# An antibody Fv against a 4'-phosphopantetheinyl transferase

The target was a 4'-phosphopantetheinyl transferase family protein from Eubacteriales, possibly a single domain of it: MPVLYGRTDGGAAARLLSYALQQTYGIAALPETARLPGGKPWFPAHPHIHFSISHSGPLVLCAVGDAPLGVDIELIRPRRAGLPRCVLSQGEYTWFEARGCNWEDFYTLWTLKEGRCKYTGRGLDCSPAGLSVPLLEPGDGSTLDNLSFRAYGSSAWRAALCAAAPAALPPSIVWLDYASLETVRFS

The starting binder was this antibody Fv, with residues numbered sequentially along each chain: VH: EVQLVESGGGLVQPGRSLRLSCAASGFTFSLSDMHWVRQAPGKGLEWVSGILFGSPTPDYADSVKGRFTISRDNAKNSLYLQMNSLRAEDTALYYCAKTDFGIFYNGGGSDYWGQGTLVTVSS VL: DIQMTQSPSSLSASVGDRVTITCRASQSISKYLNWFQHKPGKAPKLLIYGASNLQSGVPSRFSGSGSGTDFTLTISSLQPEDFATYYCQQFRRSGIYTFGQGTKLEIK

Modelled complex:
Amino acid sequence: MPVLYGRTDGGAAARLLSYALQQTYGIAALPETARLPGGKPWFPAHPHIHFSISHSGPLVLCAVGDAPLGVDIELIRPRRAGLPRCVLSQGEYTWFEARGCNWEDFYTLWTLKEGRCKYTGRGLDCSPAGLSVPLLEPGDGSTLDNLSFRAYGSSAWRAALCAAAPAALPPSIVWLDYASLETVRFS
Amino acid sequence: EVQLVESGGGLVQPGRSLRLSCAASGFTFSLSDMHWVRQAPGKGLEWVSGILFGSPTPDYADSVKGRFTISRDNAKNSLYLQMNSLRAEDTALYYCAKTDFGIFYNGGGSDYWGQGTLVTVSS
Amino acid sequence: DIQMTQSPSSLSASVGDRVTITCRASQSISKYLNWFQHKPGKAPKLLIYGASNLQSGVPSRFSGSGSGTDFTLTISSLQPEDFATYYCQQFRRSGIYTFGQGTKLEIK
């Protein structure tokens, strides 16, 4: 099962990844990264360890696990009224409209789409608007197209995790403060 | 708010060295790809060097390879450019830039630049 | 080495005109191309990322298109603040960000 760590203070993102690696895999220092052809970072020295990082404003989200995965987090903000019609499929838009066209539901679907894109590692060859995702509320999980999805949220933000099915996805984000991260080494 | 503040420019003789610094704030520096871009008087923008999040191997333009060294200090939120064996053609305004084209860290492009620091290489 | 060639090198136009600037890569860069605006005394400003995606805060009169080797920046109705030098930039390989030579857009 992937592990999902978060922070509300964007100043310590490298410590968050290092903490996740130390807790999950016993790795003492942040490994060097390389890039796949689509630009996705990976650990050449630990090719069996997968990670995904996302941030929005002060929020940072980090997932680590044994198989490819993707994570996305977004602050909820009003956008142009036409954006959902450009991004959502017919079925997604029908669901969105039936629930009152709120930005909370838009960001749930958008973070699921971005999480799926990040799972693929295809970079700009992946269009989130063209991807199907399950219709979820925060806290819910489902499978679609042999992928496992889980949605997360608060009154201020939405997040999602996508991984290859079957996978048990964490029910919640482990939010860390500075004290939890003080012992993590940087290099 | 994102801020990038370059320093270390000045007048220097050919063959000498300078070290440029860029102090970063308002964003997650340690997860950002960083680079230097310069503009010589009357010329266009020239990418000089880049250093990716967590990458052991920085990249350099052919014109500076072997003479310039880019580095970063994630604990100090700082980017550096060590410029050795300076030549007259290295005279330029040097920009520090943060690039995040969004695809793997968050869902959009972002690009922020400092105001630049002037390097003049002249006898 | 990926070379980026812009056309034209300079352009004179009037407020309200439709302006088109092109950029050609020496080899395919897929959609890994950005457009920047640069005014004297200011830092460069990102307009378009990934060939066609409008950066937040950029007016909708700017648009980008293309994939592979041929790319276009369009300004649908030129405004006084749009007189600047425009650059394309490839980012096909992470960490290497080659610019075109620039297109200077001037008042006619």

At the outset, heavy CDR-H1 lay against target A13 and I53, while CDR-H2 ran along target E32, T33 and R35, the last of which formed a salt bridge with heavy D33. CDR-H3 reached target H55 and the loop around L124, which the light chain also touched.

Every structure and outcome here was computed, and nothing was measured experimentally. Each step edited the best design so far, the template, and was compared with it. Below, residues labelled heavy or light are the binder's, and their contact partners are the target's.

## The heavy-chain loops

Step 1 made the edit heavy F53→V. The phenylalanine had rested on T33 and F51, with its backbone hydrogen-bonded to T33 and R35. Predicted affinity decreased. No reliable pose emerged, but valine may have been too short to cover that surface.

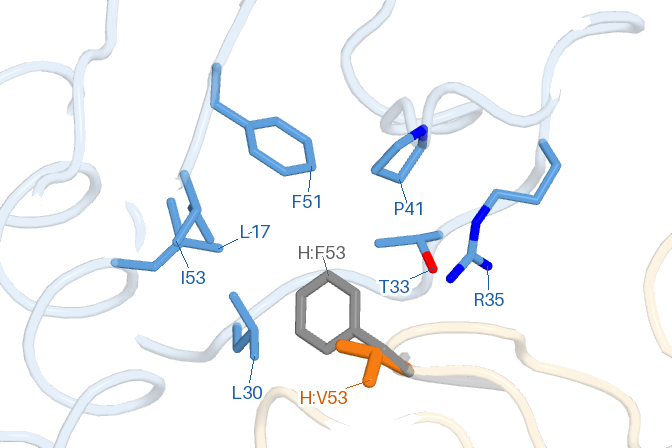
Heavy F53→V near target T33, R35 and F51, with the old side chain gray, the new one orange and target residues blue. Dashes in these pictures mark polar contacts in a single prediction; only those that persist from model to model count as bonds in the text.

Step 2 paired heavy F53→V with heavy N106→L, replacing an asparagine that lay against H55 and hydrogen-bonded to its backbone. The pair ranked worse, again with an uncertain pose. The valine alone could have explained that, so we learned little about the leucine.

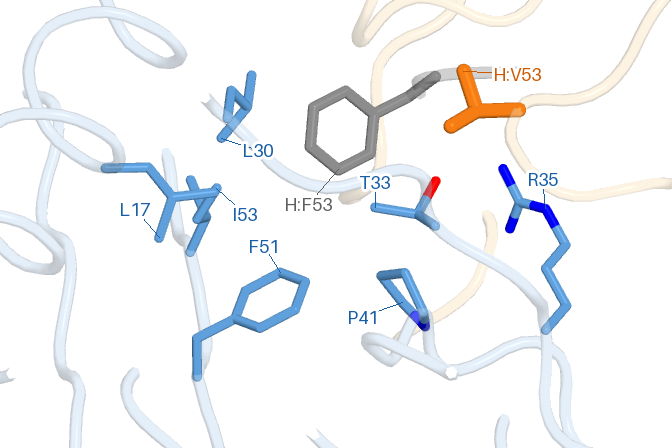
Heavy F53→V among target L30, T33, R35 and F51.

In step 3, heavy S30→K changed a residue that grazed A14, and heavy I103→V shortened one that leaned on G123 and L124. Together they were predicted to be deleterious. Without a dependable pose, neither the added charge nor the lost methyl group could be singled out.

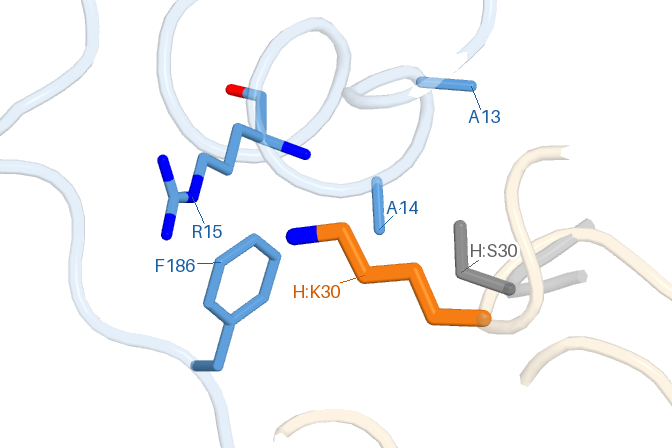
Heavy S30→K beside target A13, A14 and R15.

Step 4 combined heavy L31→I, which altered a side chain lying on A13 and I53, with heavy N106→L, at the H55 contact. Predicted affinity increased, and this became the template. Heavy I31 kept both partners, and heavy L106 bonded to H55 through its own backbone. The pose shifted: heavy F53 reached L30, heavy Y105 gained G39 and K40, and heavy F104 left P41. Closer packing may have helped, though the credit belonged to the pair.

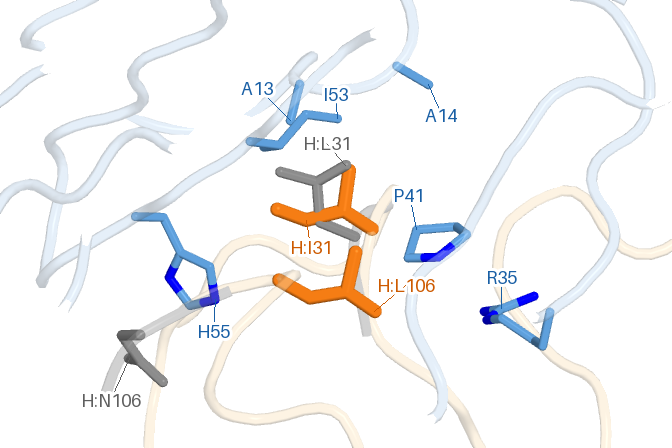
Heavy L31→I and N106→L with target A13, I53 and H55.

Step 5 tried heavy I31→L, undoing the edit beside A13 and I53, along with heavy F104→Y. That phenylalanine had been sitting against E114, G123, L124 and P128, its backbone bonded to K118. The variant ranked worse. Heavy L31 added H55, but heavy Y104 packed only against K118. In the shifted pose, heavy Y105 and L106 gained contacts with E114 and W110, while the L30, G39 and K40 contacts from step 4 disappeared. Those losses may have outweighed the gains.

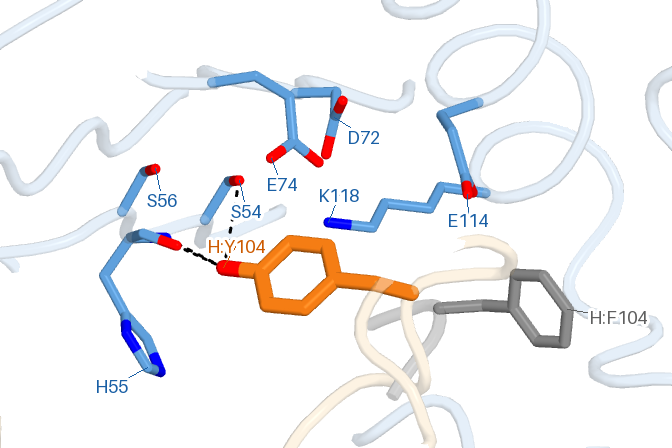
Heavy F104→Y near target H55, E74, E114 and K118.

## Around target L124, H55 and E32

Step 6 turned to light K31→L and light F91→I. The lysine had only brushed L124, whereas the phenylalanine had packed against it. Predicted affinity fell sharply, and the complex could not be modelled with confidence. Losing the aromatic contact was a plausible cause, although it was not tested alone.

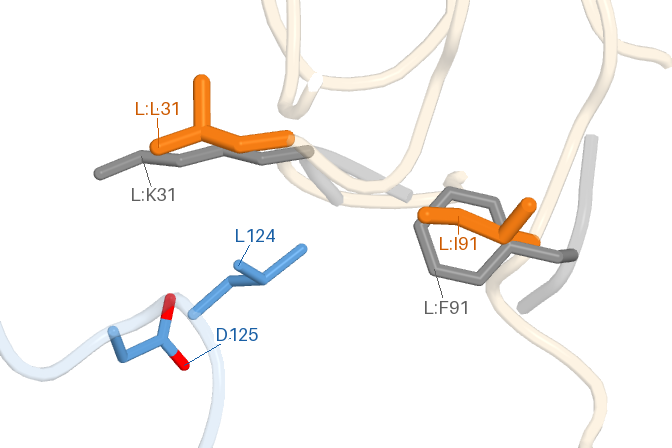
Light K31→L and F91→I beside target L124 and D125.

Step 7 introduced heavy G108→D at a glycine that made only glancing contact with H55. This was predicted to be strongly deleterious. No trustworthy pose showed why, though in this template CDR-H3 may have accommodated a charged side chain poorly.

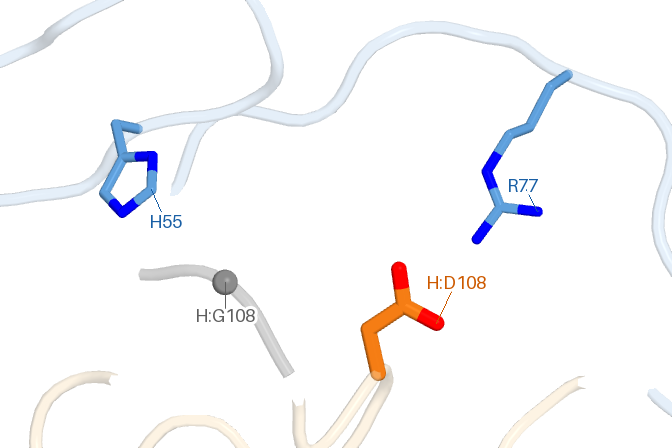
Heavy G108→D near target H55 and R77.

Step 8 joined heavy F53→L to heavy F104→K. The first ring had touched L30, with backbone bonds to T33 and R35, and the second had lain among E114, G123, L124 and P128. The design ranked far worse. Its pose was unresolved, and this step alone could not separate the two edits.

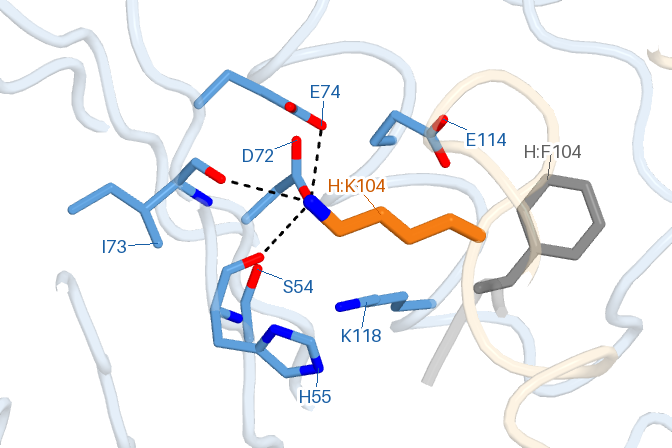
Heavy F104→K with target D72, E74, E114 and K118.

In step 9, heavy S30→G removed a serine bonded to the backbone of A13 and A14, and heavy P56→T replaced a proline resting on E32. The pair was predicted to be neutral, so the template stayed. The glycine hardly reached A14, but the threonine hydrogen-bonded to E32 through both backbone and side chain, and the shifted pose brought heavy F104 against K118. Gains and losses may have cancelled.

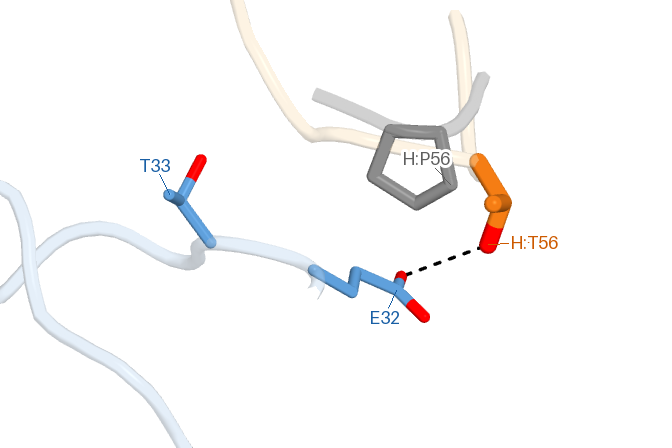
Heavy P56→T beside target E32 and T33.

Step 10 made heavy L106→V, where the backbone had bonded to H55, and light K31→G, at the fringe of L124. Predicted affinity decreased steeply, with no convincing pose. Neither side chain had shown much direct contact, so the interface offered no clear explanation.

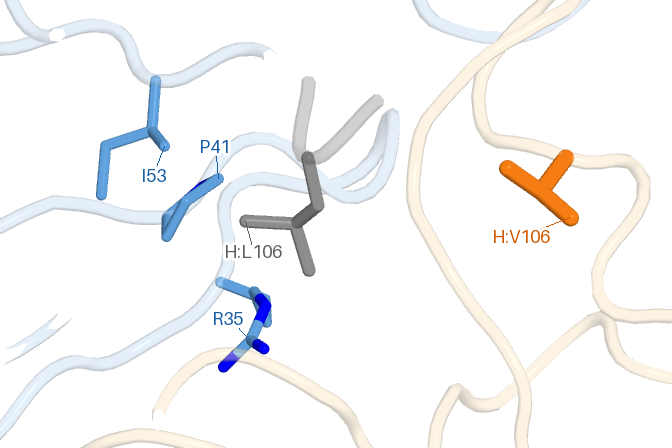
Heavy L106→V near target R35, P41 and I53.

Step 11 took heavy F53→V, at the L30 contact, together with heavy F104→Q, in the patch between E114 and P128. The result ranked much worse and could not be placed reliably. Since the valine had been unfavorable by itself, the glutamine's contribution remained unknown.

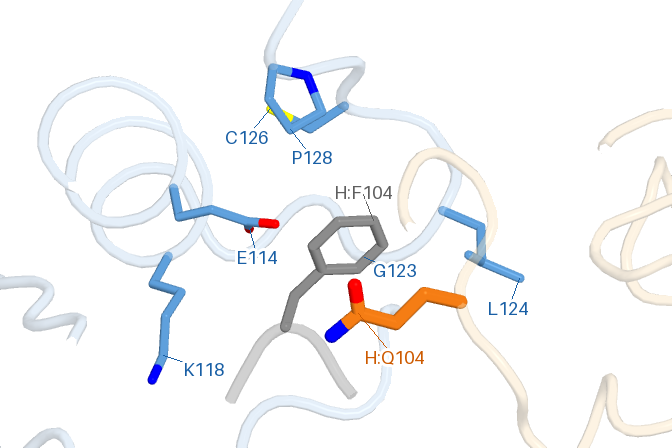
Heavy F104→Q among target E114, K118, L124 and P128.

Step 12 tested heavy L106→Y, at the backbone link to H55, with light Y32→S. The light-chain tyrosine had covered L124 and hydrogen-bonded to the backbone of G38. The combination was predicted to be highly deleterious. The pose was uncertain, and either added bulk in CDR-H3 or the missing light-chain ring could have been responsible.

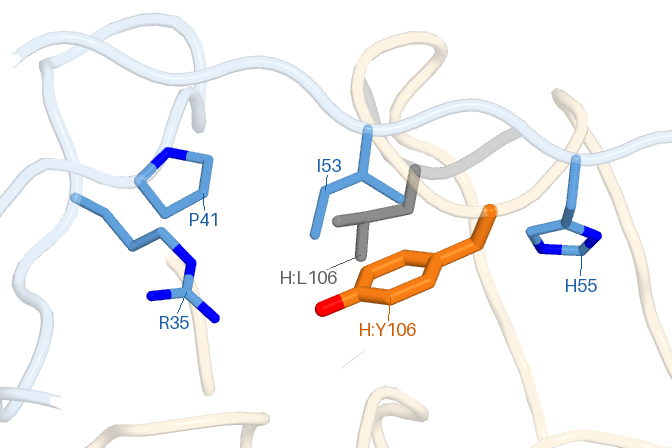
Heavy L106→Y near target P41, I53 and H55.

## CDR-H3 and its neighbors

Step 13 made heavy F104→K on its own, removing the ring that lay against E114, G123, L124 and P128. It ranked better and became the template. The pose shifted, and the lysine formed salt bridges with D72 and E74, plus hydrogen bonds to the backbone of H55 and I73. Heavy L106 gained a backbone bond to E114, while heavy Y105 gave up G39, K40 and P41.

The likely reason was that a long, positive side chain could reach two carboxylates and nearby backbone carbonyls, with a charge that phenylalanine, tyrosine and glutamine lacked. This also clarified step 8: the same lysine on the same template had fared poorly when heavy F53→L came with it, pointing to the leucine.

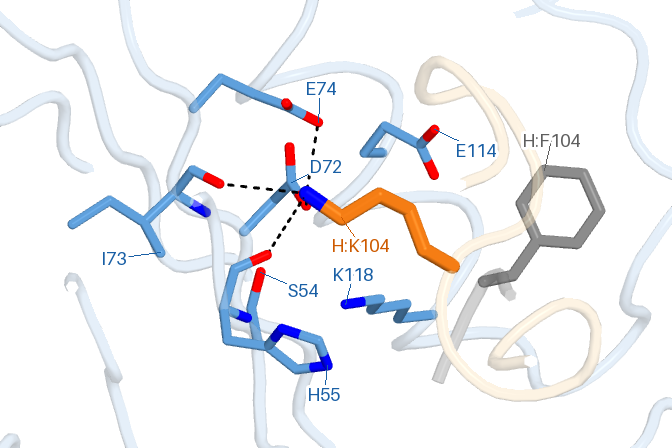
Heavy F104→K with target H55, D72, I73 and E74.

Step 14 combined light Y32→E with light Y49→Q. The first tyrosine had packed against L124 and bonded to the backbone of G38 and L124, while the second, in the framework, had no lasting target contact. Predicted affinity decreased greatly. The glutamate merely skimmed R122, G123 and L124, and the glutamine made no stable contact. Heavy Y105 gained C117, but light S30 lost D125, heavy S30 lost A14 and heavy F53 lost L30. As with serine in step 12, removing the ring from L124 was a likely contributor, though neither step isolated it.

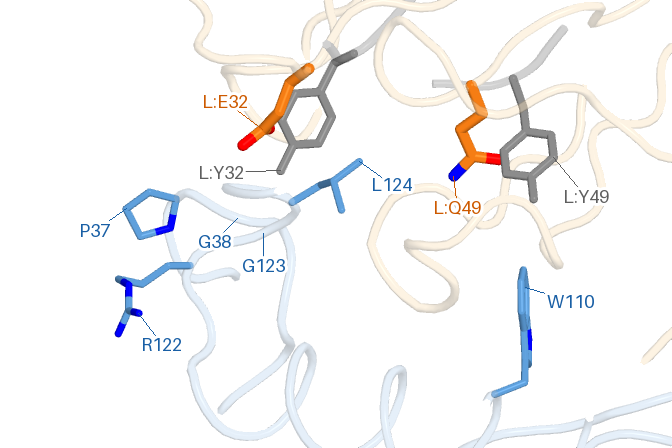
Light Y32→E and Y49→Q with target G38, R122, G123 and L124.

Step 15 made heavy G54→Y and heavy G102→Y. The first glycine had paired backbone to backbone with T33, and the second had just grazed G38. This ranked far worse and yielded no credible pose. One or both sites may have lacked room for a ring.

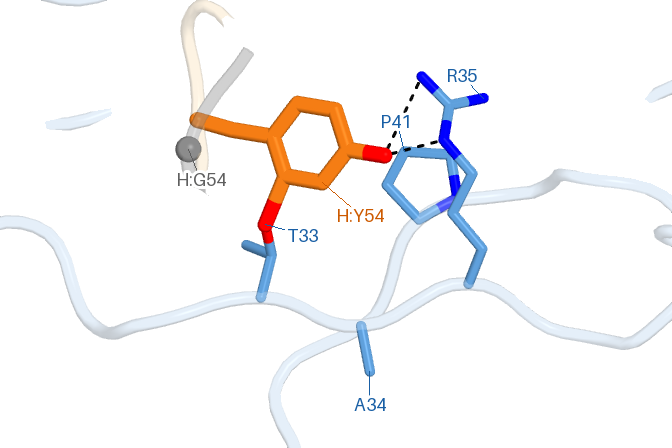
Heavy G54→Y beside target T33, A34 and R35.

Step 16 revisited heavy G108→D, now in a template where the glycine had no persistent target contact. Once more it was predicted to be strongly deleterious. The aspartate found no steady partner, and light Y32 lost its bond to G38. The edit may have cost loop flexibility while offering nothing in exchange.

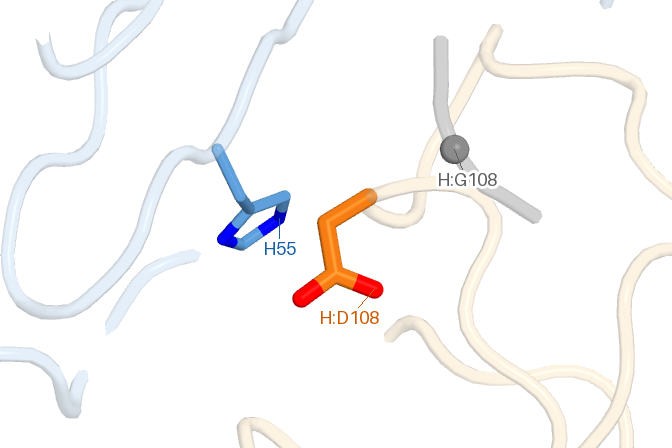
Heavy G108→D near target H55.

Step 17 paired heavy G108→D, at that same non-contacting glycine, with heavy P56→S, at the proline resting on E32. Predicted affinity increased, and both edits entered the template. The serine bonded to E32 through its side chain and its backbone, which now had the amide hydrogen that proline lacks. The aspartate formed a salt bridge with R79. Heavy S55 also bonded to E32, heavy G54 added a bond to T33 and heavy F101 reached G39, although the heavy F53 contact with L30 and the light Y32 bond to G38 were lost.

The aspartate therefore seemed to depend on context, perhaps being tolerated only when it could meet R79. The serine was never tried alone, so the gain could not be divided between them.

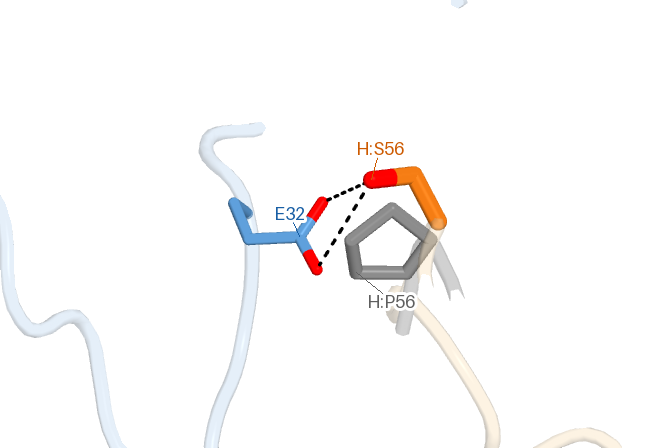
Heavy P56→S beside target E32.

## The whole interface

The best design overall came from step 17 and carried heavy L31→I, P56→S, F104→K, N106→L and G108→D, with the light chain unchanged: VH: EVQLVESGGGLVQPGRSLRLSCAASGFTFSISDMHWVRQAPGKGLEWVSGILFGSSTPDYADSVKGRFTISRDNAKNSLYLQMNSLRAEDTALYYCAKTDFGIKYLGDGSDYWGQGTLVTVSS VL: DIQMTQSPSSLSASVGDRVTITCRASQSISKYLNWFQHKPGKAPKLLIYGASNLQSGVPSRFSGSGSGTDFTLTISSLQPEDFATYYCQQFRRSGIYTFGQGTKLEIK

It ranked far better than the starting design, and its interface was predicted with confidence.

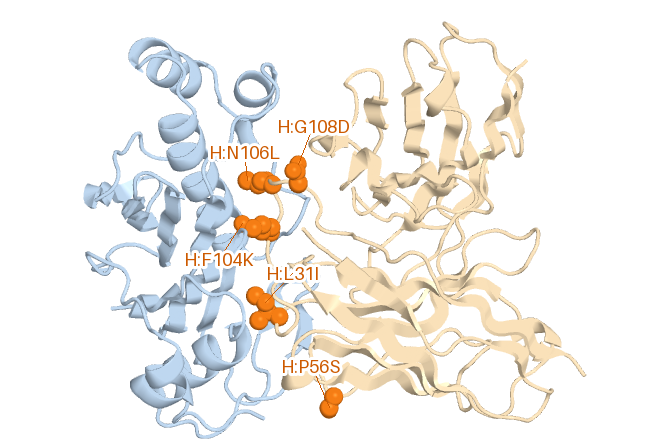
The final complex, with the target pale blue, the binder pale orange and side chains that differ from the start shown as orange spheres.

So what did this target want? Most clearly, the predictions favored a lysine at heavy 104, facing target D72 and E74. Beside it, heavy Y105 ended up against C117, K118, G123 and L124, and heavy L106 against K113, E114, C117 and P128. That leucine arrived together with heavy I31, a nonpolar partner for A13 and I53.

Along target E32 to R35, the favored arrangement kept phenylalanine at heavy 53, glycine at heavy 54 and the salt bridge from heavy D33, and placed a small hydrogen-bonding residue at heavy 56. Around target L124, it kept the aromatic light Y32 and F91, although edits there were only tested in pairs.

The predictions argued against valine or leucine at heavy 53 and, less certainly, against removing those light-chain rings or putting tyrosines at heavy 54 and 102 together. They favored aspartate at heavy 108 only alongside heavy S56, where it reached target R79, and disfavored it as a lone edit.